The starting design is an 82-residue minibinder that lays its first helix across an IraD/Gp25-like domain-containing protein, possibly a single domain of the full protein. Its second helix and first strand also touch the target.

Target sequence: MTGLNDTDIRLTDAWELTRAADGDAPLCSGLDCLYQNIILEALTQPGDLFYDAAFGWGLYDFIQSEDGDLVRLEIAQRARLGLQRREVIVPESIEVEVSFSDDVFRLWCSFQFTDEESPRELNVVVSAVDVEVITV

Starting design: QRKYSKKRLQIILYHEIRYMAKKLGKKIEKVFKEMEESIDLESILSQDVESISLYEFSDDGIEYIAIKFKLSNGKEYVFSIR

Co-folded model of the target and the binder:
Amino acid sequence: MTGLNDTDIRLTDAWELTRAADGDAPLCSGLDCLYQNIILEALTQPGDLFYDAAFGWGLYDFIQSEDGDLVRLEIAQRARLGLQRREVIVPESIEVEVSFSDDVFRLWCSFQFTDEESPRELNVVVSAVDVEVITV
Amino acid sequence: QRKYSKKRLQIILYHEIRYMAKKLGKKIEKVFKEMEESIDLESILSQDVESISLYEFSDDGIEYIAIKFKLSNGKEYVFSIR
Repeated sequence: MTGLNDTDIRLTDAWELTRAADGDAPLCSGLDCLYQNIILEALTQPGDLFYDAAFGWGLYDFIQSEDGDLVRLEIAQRARLGLQRREVIVPESIEVEVSFSDDVFRLWCSFQFTDEESPRELNVVVSAVDVEVITV
Repeated sequence: QRKYSKKRLQIILYHEIRYMAKKLGKKIEKVFKEMEESIDLESILSQDVESISLYEFSDDGIEYIAIKFKLSNGKEYVFSIR
């Protein structure tokens, strides 16, 4: 485990902090926390965190990009490299595909944790204005 | 136009709270609760926030860690714990 064996705050589907009605934040643990951390890396631009300036897939670089083979390859490579660096992910399980439709790039990732039998999926949409994760 | 969307600011804030908690050896939910008790986070985040930054500094040999909310109108709010 990459240091997230304890509990962590569970973010909303909008990737925002929130508190429970009685003042306690909702929590996650284990592989769900690792999965959340991967999603947050996909949504982070390098340089946003001064203490870890390399953290993030940098997908905001593409929000105003026109479709093209090189842009699709670069998006795919950002995701693949981000997933490959994580020791908890089986490297051979990583699948990444990028398509363009309805004026947005669609990034699909599939990967398997070493401690889990089924792969996890991650869908990211890069539009002209934002980078969004579609929950599955 | 703001530099960061609300979503990006929230993700940055989450990571900074997590870093603060790890640095201090505290649980992240405890640090977040202390932050919400110390500053009116909902009110601050509803305004035009330009940046949320984490910084460490020493004063007379004592190390501090803080998160600063900088608004576009020049106002700043700071949360710190030890």

On the binder's first helix, Ile11, Tyr14 and His15 gather around target Leu40, while Lys7, Arg8 and Arg18 pair with target Asp130, Asp48 and Asp8, respectively. On the second helix, Phe32 rests against target Ile9, Leu17 and Ala25. All structures and outcomes described here come from computer prediction, and none has been measured in the laboratory.

The first trial changes binder Gln10 to Leu, and the modelled interaction gets much weaker. Glutamine lies against target Glu16 and forms a hydrogen bond to the backbone of target Leu17. Leucine keeps the Glu16 contact, but its hydrocarbon side chain cannot make that bond, which may explain the loss.

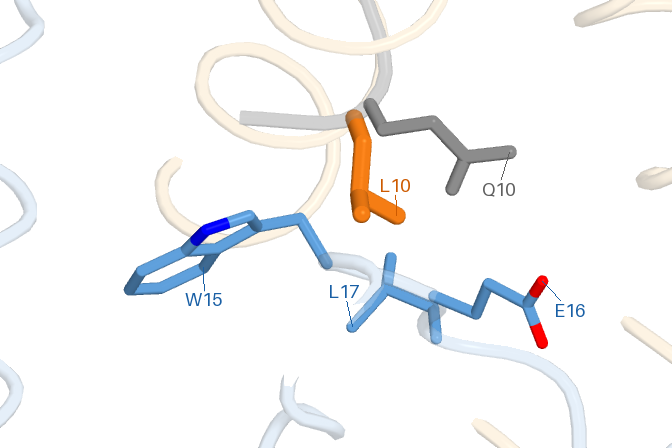
Binder Gln10 to Leu beside target Trp15, Glu16 and Leu17, with the old side chain gray, the new one orange and target residues blue. The close-ups each come from a single predicted structure, whose polar contacts are dashed; the description keeps to bonds found in a majority of the models.

Binder Lys7 to Pro, together with Lys22 to Arg, gives a predicted loss. Lys7 touches target Trp15, pairs with Asp130 and bonds to the Val131 backbone, whereas proline holds no lasting contact. Arg22 only grazes target Met1, where lysine had no regular partner. The missing Lys7 contacts are the likelier cause, although the pair is not separated.

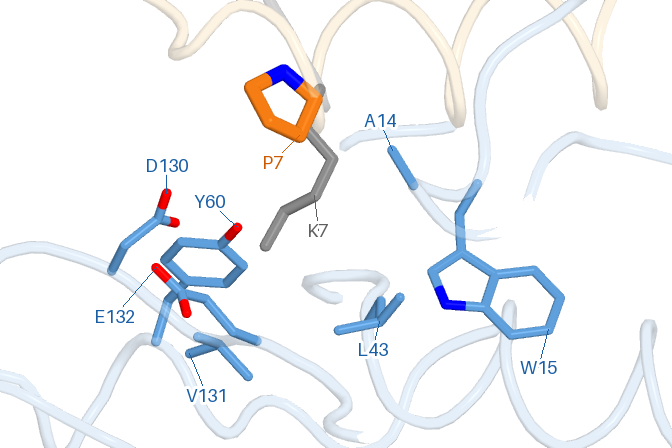
Binder Lys7 to Pro, near target Trp15, Asp130 and Val131.

With binder Ile11 to Leu, the design falls far behind in the prediction. Isoleucine fits against target Trp15, Leu40 and Leu43, and leucine retains only Leu43. Binder Lys7 also loses its contacts, while Glu36 gains a bond to the backbone of target Ala20. Since the two isomers differ in where they branch, this hydrophobic site appears to select for shape.

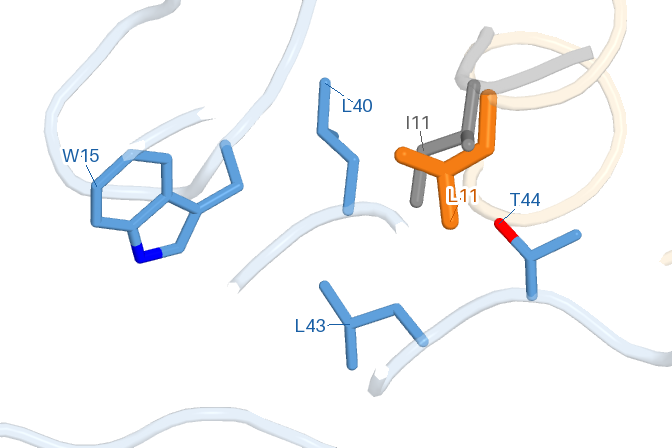
Binder Ile11 to Leu among target Trp15, Leu40, Leu43 and Thr44.

Changing binder Glu29 to Ala leaves the prediction about level. Glutamate leans on target Leu27, and alanine merely brushes that residue and Ile9. The longer, charged side chain seems to contribute little here.

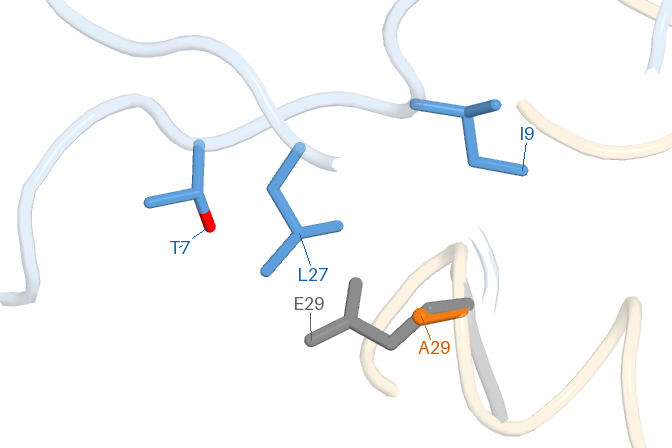
Binder Glu29 to Ala, near target Thr7, Ile9 and Leu27.

Binder Phe32 to Lys makes the design less likely to bind, by the model. Lysine still reaches target Ile9 and Leu17 and adds a hydrogen bond to the Thr18 backbone, but gives up Ala25. Binder Lys7 also leaves target Trp15. A broad aromatic ring probably covers this nonpolar patch better than a thin, charged chain.

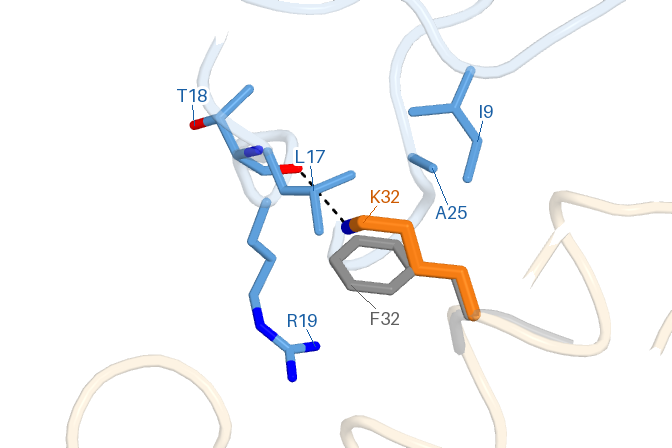
Binder Phe32 to Lys, with target Ile9, Leu17, Thr18 and Ala25.

The next trial combines binder Arg18 to Asn with Phe32 to Thr, for a large predicted loss. Asparagine touches target Ile9 but gives up arginine's contact with Leu4 and salt bridge to Asp8, which binder Lys22 now pairs with. Threonine keeps target Ile9 and Ala25 and loses Leu17. Either shortened side chain could be responsible.

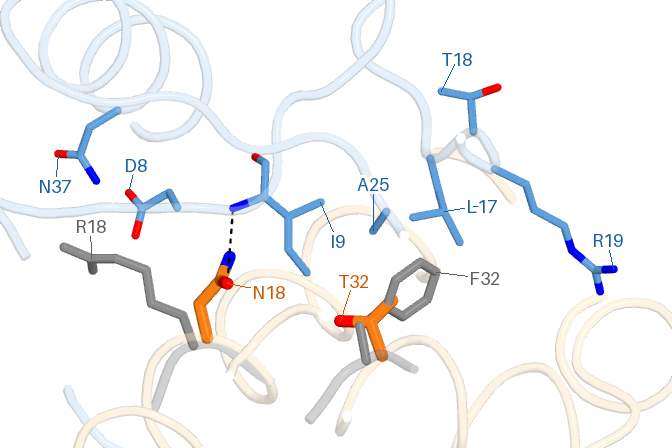
Binder Arg18 to Asn and Phe32 to Thr, near target Asp8, Ile9, Leu17 and Ala25.

When binder Ser5 to Lys accompanies Phe32 to Leu, the modelled interaction gets weaker. Neither residue at position 5 settles against the target, and Leu32 holds only target Ile9, leaving Leu17 and Ala25. Along with the other variants at position 32, this suggests that the patch needs the ring's breadth as well as its hydrophobicity.

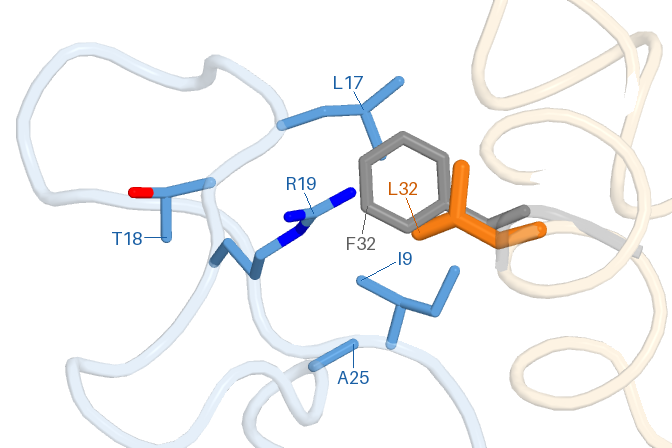
Binder Phe32 to Leu, facing target Ile9, Leu17 and Ala25.

Binder Leu13 to Lys with Tyr19 to His comes out far behind in the prediction. Leu13 originally meets target Leu17, and Tyr19 meets target Tyr51. The model cannot place the variant reliably, so its contacts are unknown. A charge beside a leucine and a smaller, more polar ring are both possible costs.

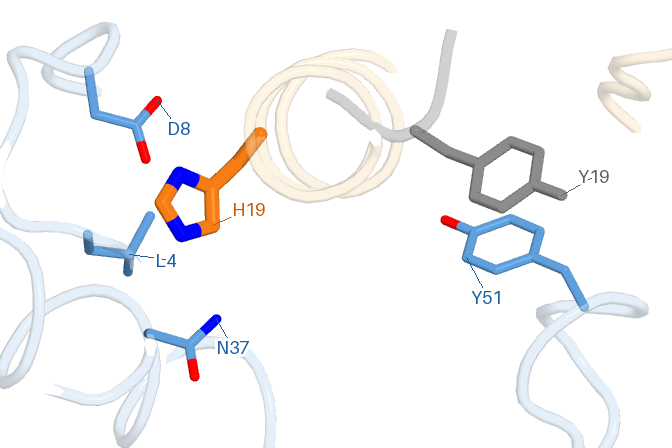
Binder Tyr19 to His near target Tyr51, with the variant superimposed on the earlier design's pose.

Binder Arg8 to Lys with Leu13 to Ala produces no clear predicted change. Lysine preserves the salt bridge to target Asp48 and the contact with Tyr60, while alanine scarcely reaches target Leu17. Elsewhere, binder Asp40 pairs with target Arg19, and binder Lys7 leaves target Trp15. In this combination, the bulk of Leu13 appears dispensable.

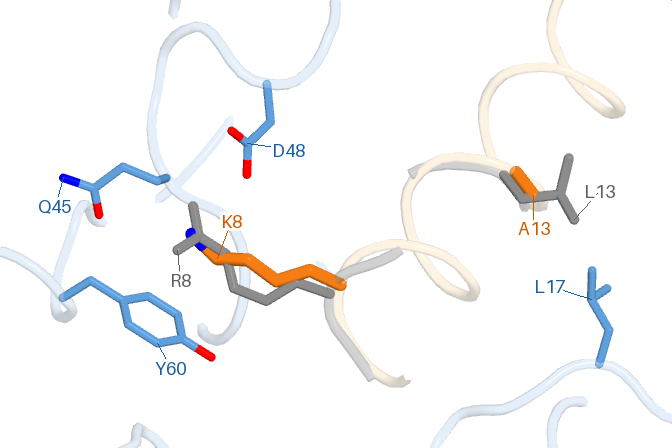
Binder Arg8 to Lys and Leu13 to Ala, with target Leu17, Asp48 and Tyr60.

A predicted loss follows binder Lys7 to Arg with Glu36 to Gln. Arginine keeps target Asp130 and reaches Glu16 and Glu132, but loses Trp15 and the Val131 backbone bond. Glutamine trades a salt bridge with target Arg19 for a bond to the Ala20 backbone. Binder Tyr14 and His15 also slip from target Leu11 and Leu40, respectively, so the cause is hard to assign.

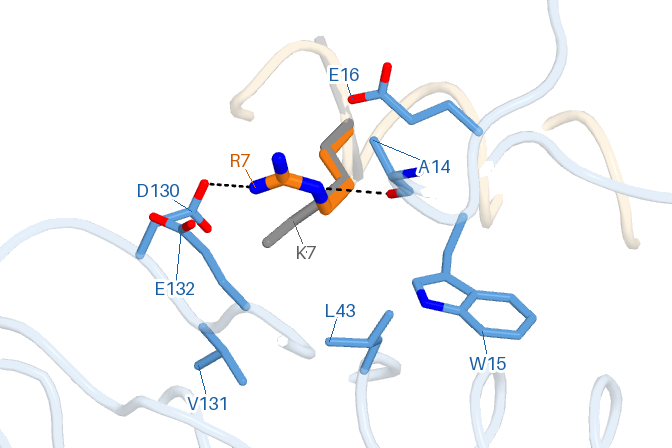
Binder Lys7 to Arg, near target Trp15, Glu16, Asp130, Val131 and Glu132.

Binder Tyr19 to Ile weakens the modelled interaction. Both side chains touch target Tyr51, but the variant loses binder contacts with target Trp15, Leu11 and Leu40 further along the helix. Tyrosine's large ring may help seat the helix, which would also fit the earlier histidine variant.

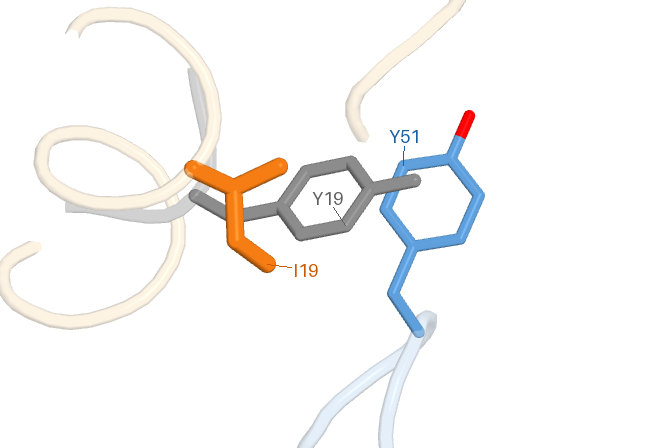
Binder Tyr19 to Ile beside target Tyr51.

Binder Arg8 to Asn with Ile28 to Thr brings a predicted gain, and this design replaces the starting one as the current lead. Asparagine gives up the salt bridge to target Asp48 and forms hydrogen bonds to Tyr60 and the Leu43 backbone. Binder Arg2 and Tyr4 now engage that aspartate. Threonine keeps target Ile9 but leaves Asp8. The rearranged polar contacts may help, though neither substitution can be credited alone.

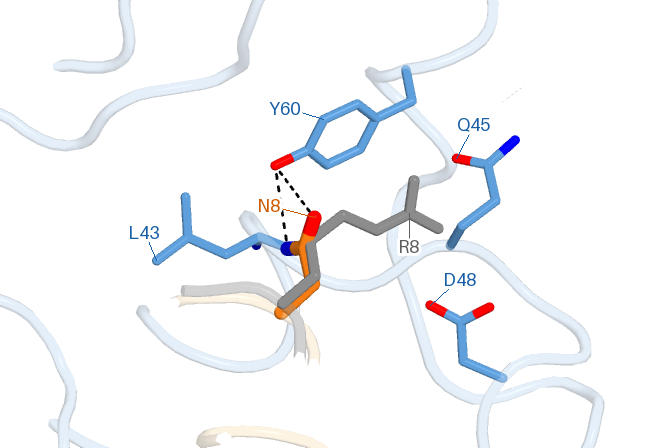
Binder Arg8 to Asn, with target Leu43, Asp48 and Tyr60.

On this background, binder His15 to Leu makes the modelled interaction stronger and is carried forward. Leucine keeps target Leu49 and Phe55, and adds Leu40, which histidine no longer touches in the current lead. The bond from the binder's backbone to target Tyr51 survives, and binder Thr28 gains a hydrogen bond to target Asp8. A nonpolar side chain plausibly suits this cluster better than a polar imidazole ring.

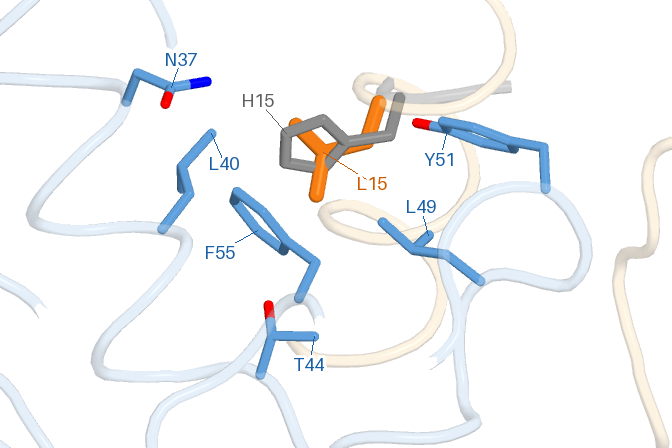
Binder His15 to Leu among target Leu40, Leu49, Tyr51 and Phe55.

After binder Tyr14 to Lys, the design is much less likely to bind, by the model. Tyrosine bonds to target Asp8 and spreads over Ile9, Leu11, Leu17 and Leu40. The lysine variant has no dependable modelled position. Replacing a central ring with a charge among these hydrophobic residues probably removes an anchor.

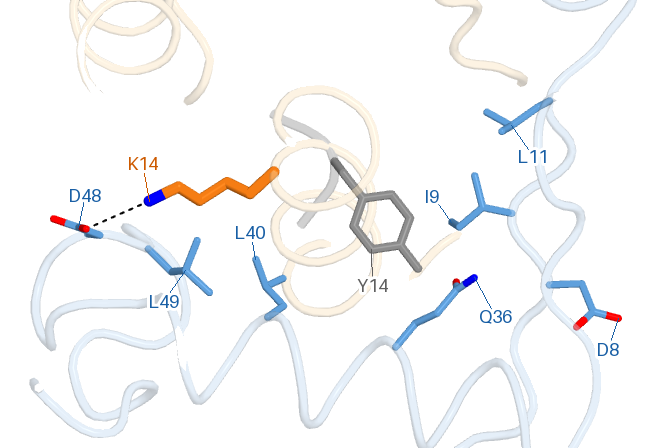
Binder Tyr14 to Lys, with target Asp8, Ile9, Leu11 and Leu40.

Binder Glu16 to Gln finishes roughly even in the prediction and is not kept. Glutamate only skims target Asp48, Leu49 and Tyr51, whereas glutamine rests on Tyr51 and bonds to the Phe50 backbone. Binder Phe32 meanwhile loses target Ala25. The closer local fit yields no evident overall advantage.

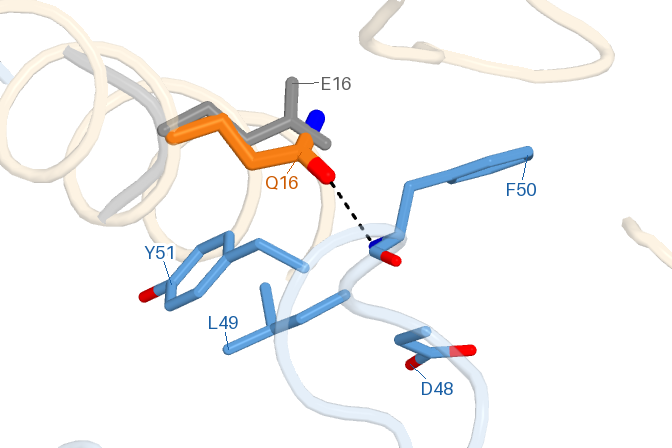
Binder Glu16 to Gln, near target Asp48, Leu49, Phe50 and Tyr51.

Binder Lys7 to Arg, now with Glu16 to Ala, comes out behind in the prediction. Arginine retains lysine's partners and adds target Leu43 and Tyr60, while the Ala16 backbone bonds to target Tyr51. Binder Tyr4 loses its bond to target Asp48, and binder Lys6 leaves target Glu16. These mixed changes offer no clear explanation.

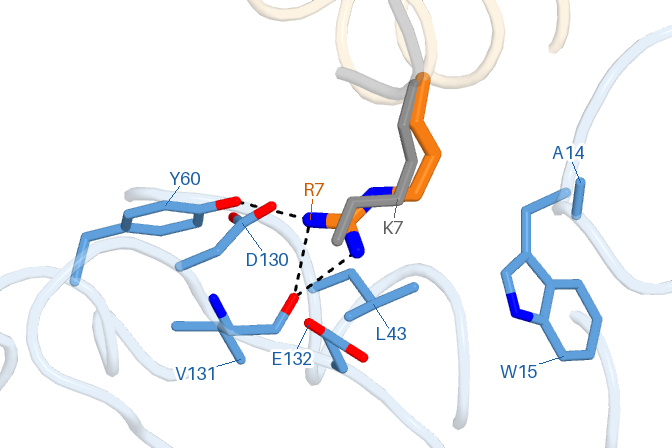
Binder Lys7 to Arg, with target Trp15, Leu43, Tyr60, Asp130 and Val131.

Changing binder Asn8 to Gln yields a predicted gain and becomes the current lead. The longer amide lies against target Tyr60 instead of hydrogen bonding to it. Binder Glu16 now engages target Leu49 and Phe50, while binder Lys6 and Lys7 leave target Glu16 and Trp15, respectively. The benefit may come from a small shift of the helix, since the local exchange does not obviously account for it.

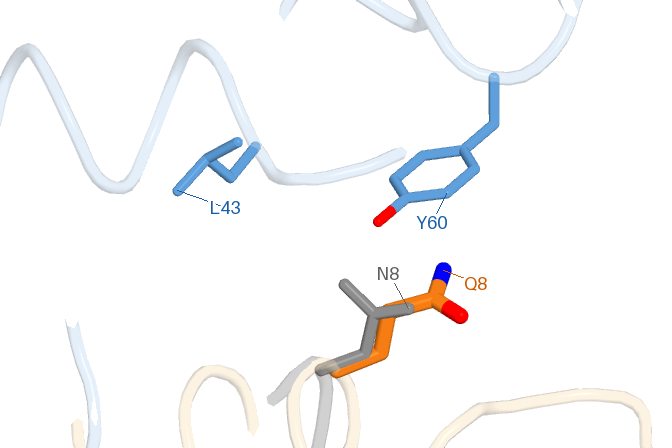
Binder Asn8 to Gln beside target Leu43 and Tyr60.

Binder Arg18 to Tyr results in a predicted loss. Tyrosine still touches target Asp8 but cannot form arginine's salt bridge, and binder Lys22 loses its own bridge to that residue. Binder Glu16 and Tyr19 also leave target Phe50, although Gln10 and Ile11 regain earlier contacts. As the asparagine variant also suggests, a positive charge seems useful here.

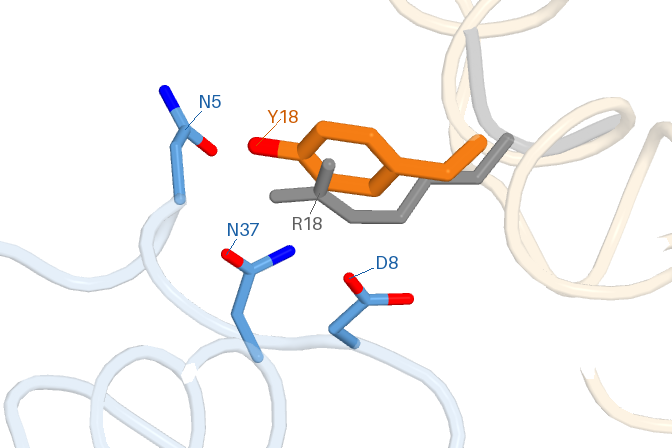
Binder Arg18 to Tyr, near target Asn5, Asp8 and Asn37.

The best design overall carries Arg8 to Gln (by way of Asn), His15 to Leu and Ile28 to Thr. It comes out far ahead of the start in the prediction, and its interface is modelled with confidence.

Final design: QRKYSKKQLQIILYLEIRYMAKKLGKKTEKVFKEMEESIDLESILSQDVESISLYEFSDDGIEYIAIKFKLSNGKEYVFSIR

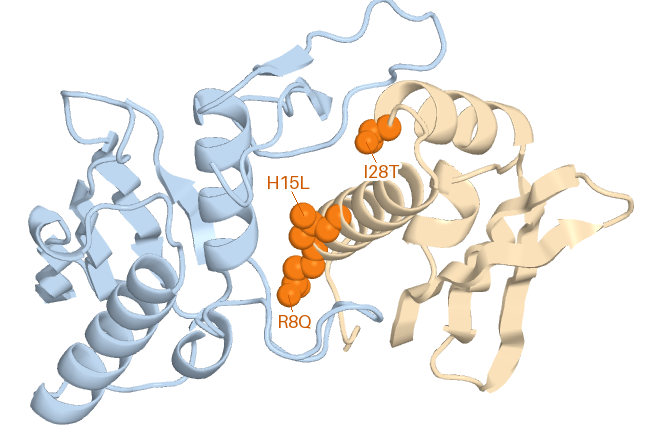
The final complex, with the target pale blue, the binder pale orange and side chains that differ from the start shown as orange spheres.

Against this target, the predictions favor a helix with a closely fitted hydrophobic face. Binder position 11 prefers isoleucine against target Leu40 and Leu43, position 14 tyrosine over Leu11, Leu17 and Leu40, and position 15 leucine against Leu40, Leu49 and Phe55. Large aromatic rings are favored on the flanks, with binder Tyr19 at target Phe50 and Tyr51, and binder Phe32 at target Ile9 and Leu17.

Around that core, the predictions favor binder Arg18 opposite target Asp8 and binder Gln8 against target Tyr60. Binder Lys7, paired with target Asp130, is worth retaining, although its replacements are only tested alongside other substitutions. Binder Gln10 is also preferred to leucine, even though its backbone bond is not a steady feature of the final interface. Positions 13 and 29 appear to tolerate alanine. By the model, the changes to avoid are a charge at position 14 or 32, smaller side chains at 19 or 32, loss of the charge at 18, and even the seemingly conservative exchange of isoleucine for leucine at 11.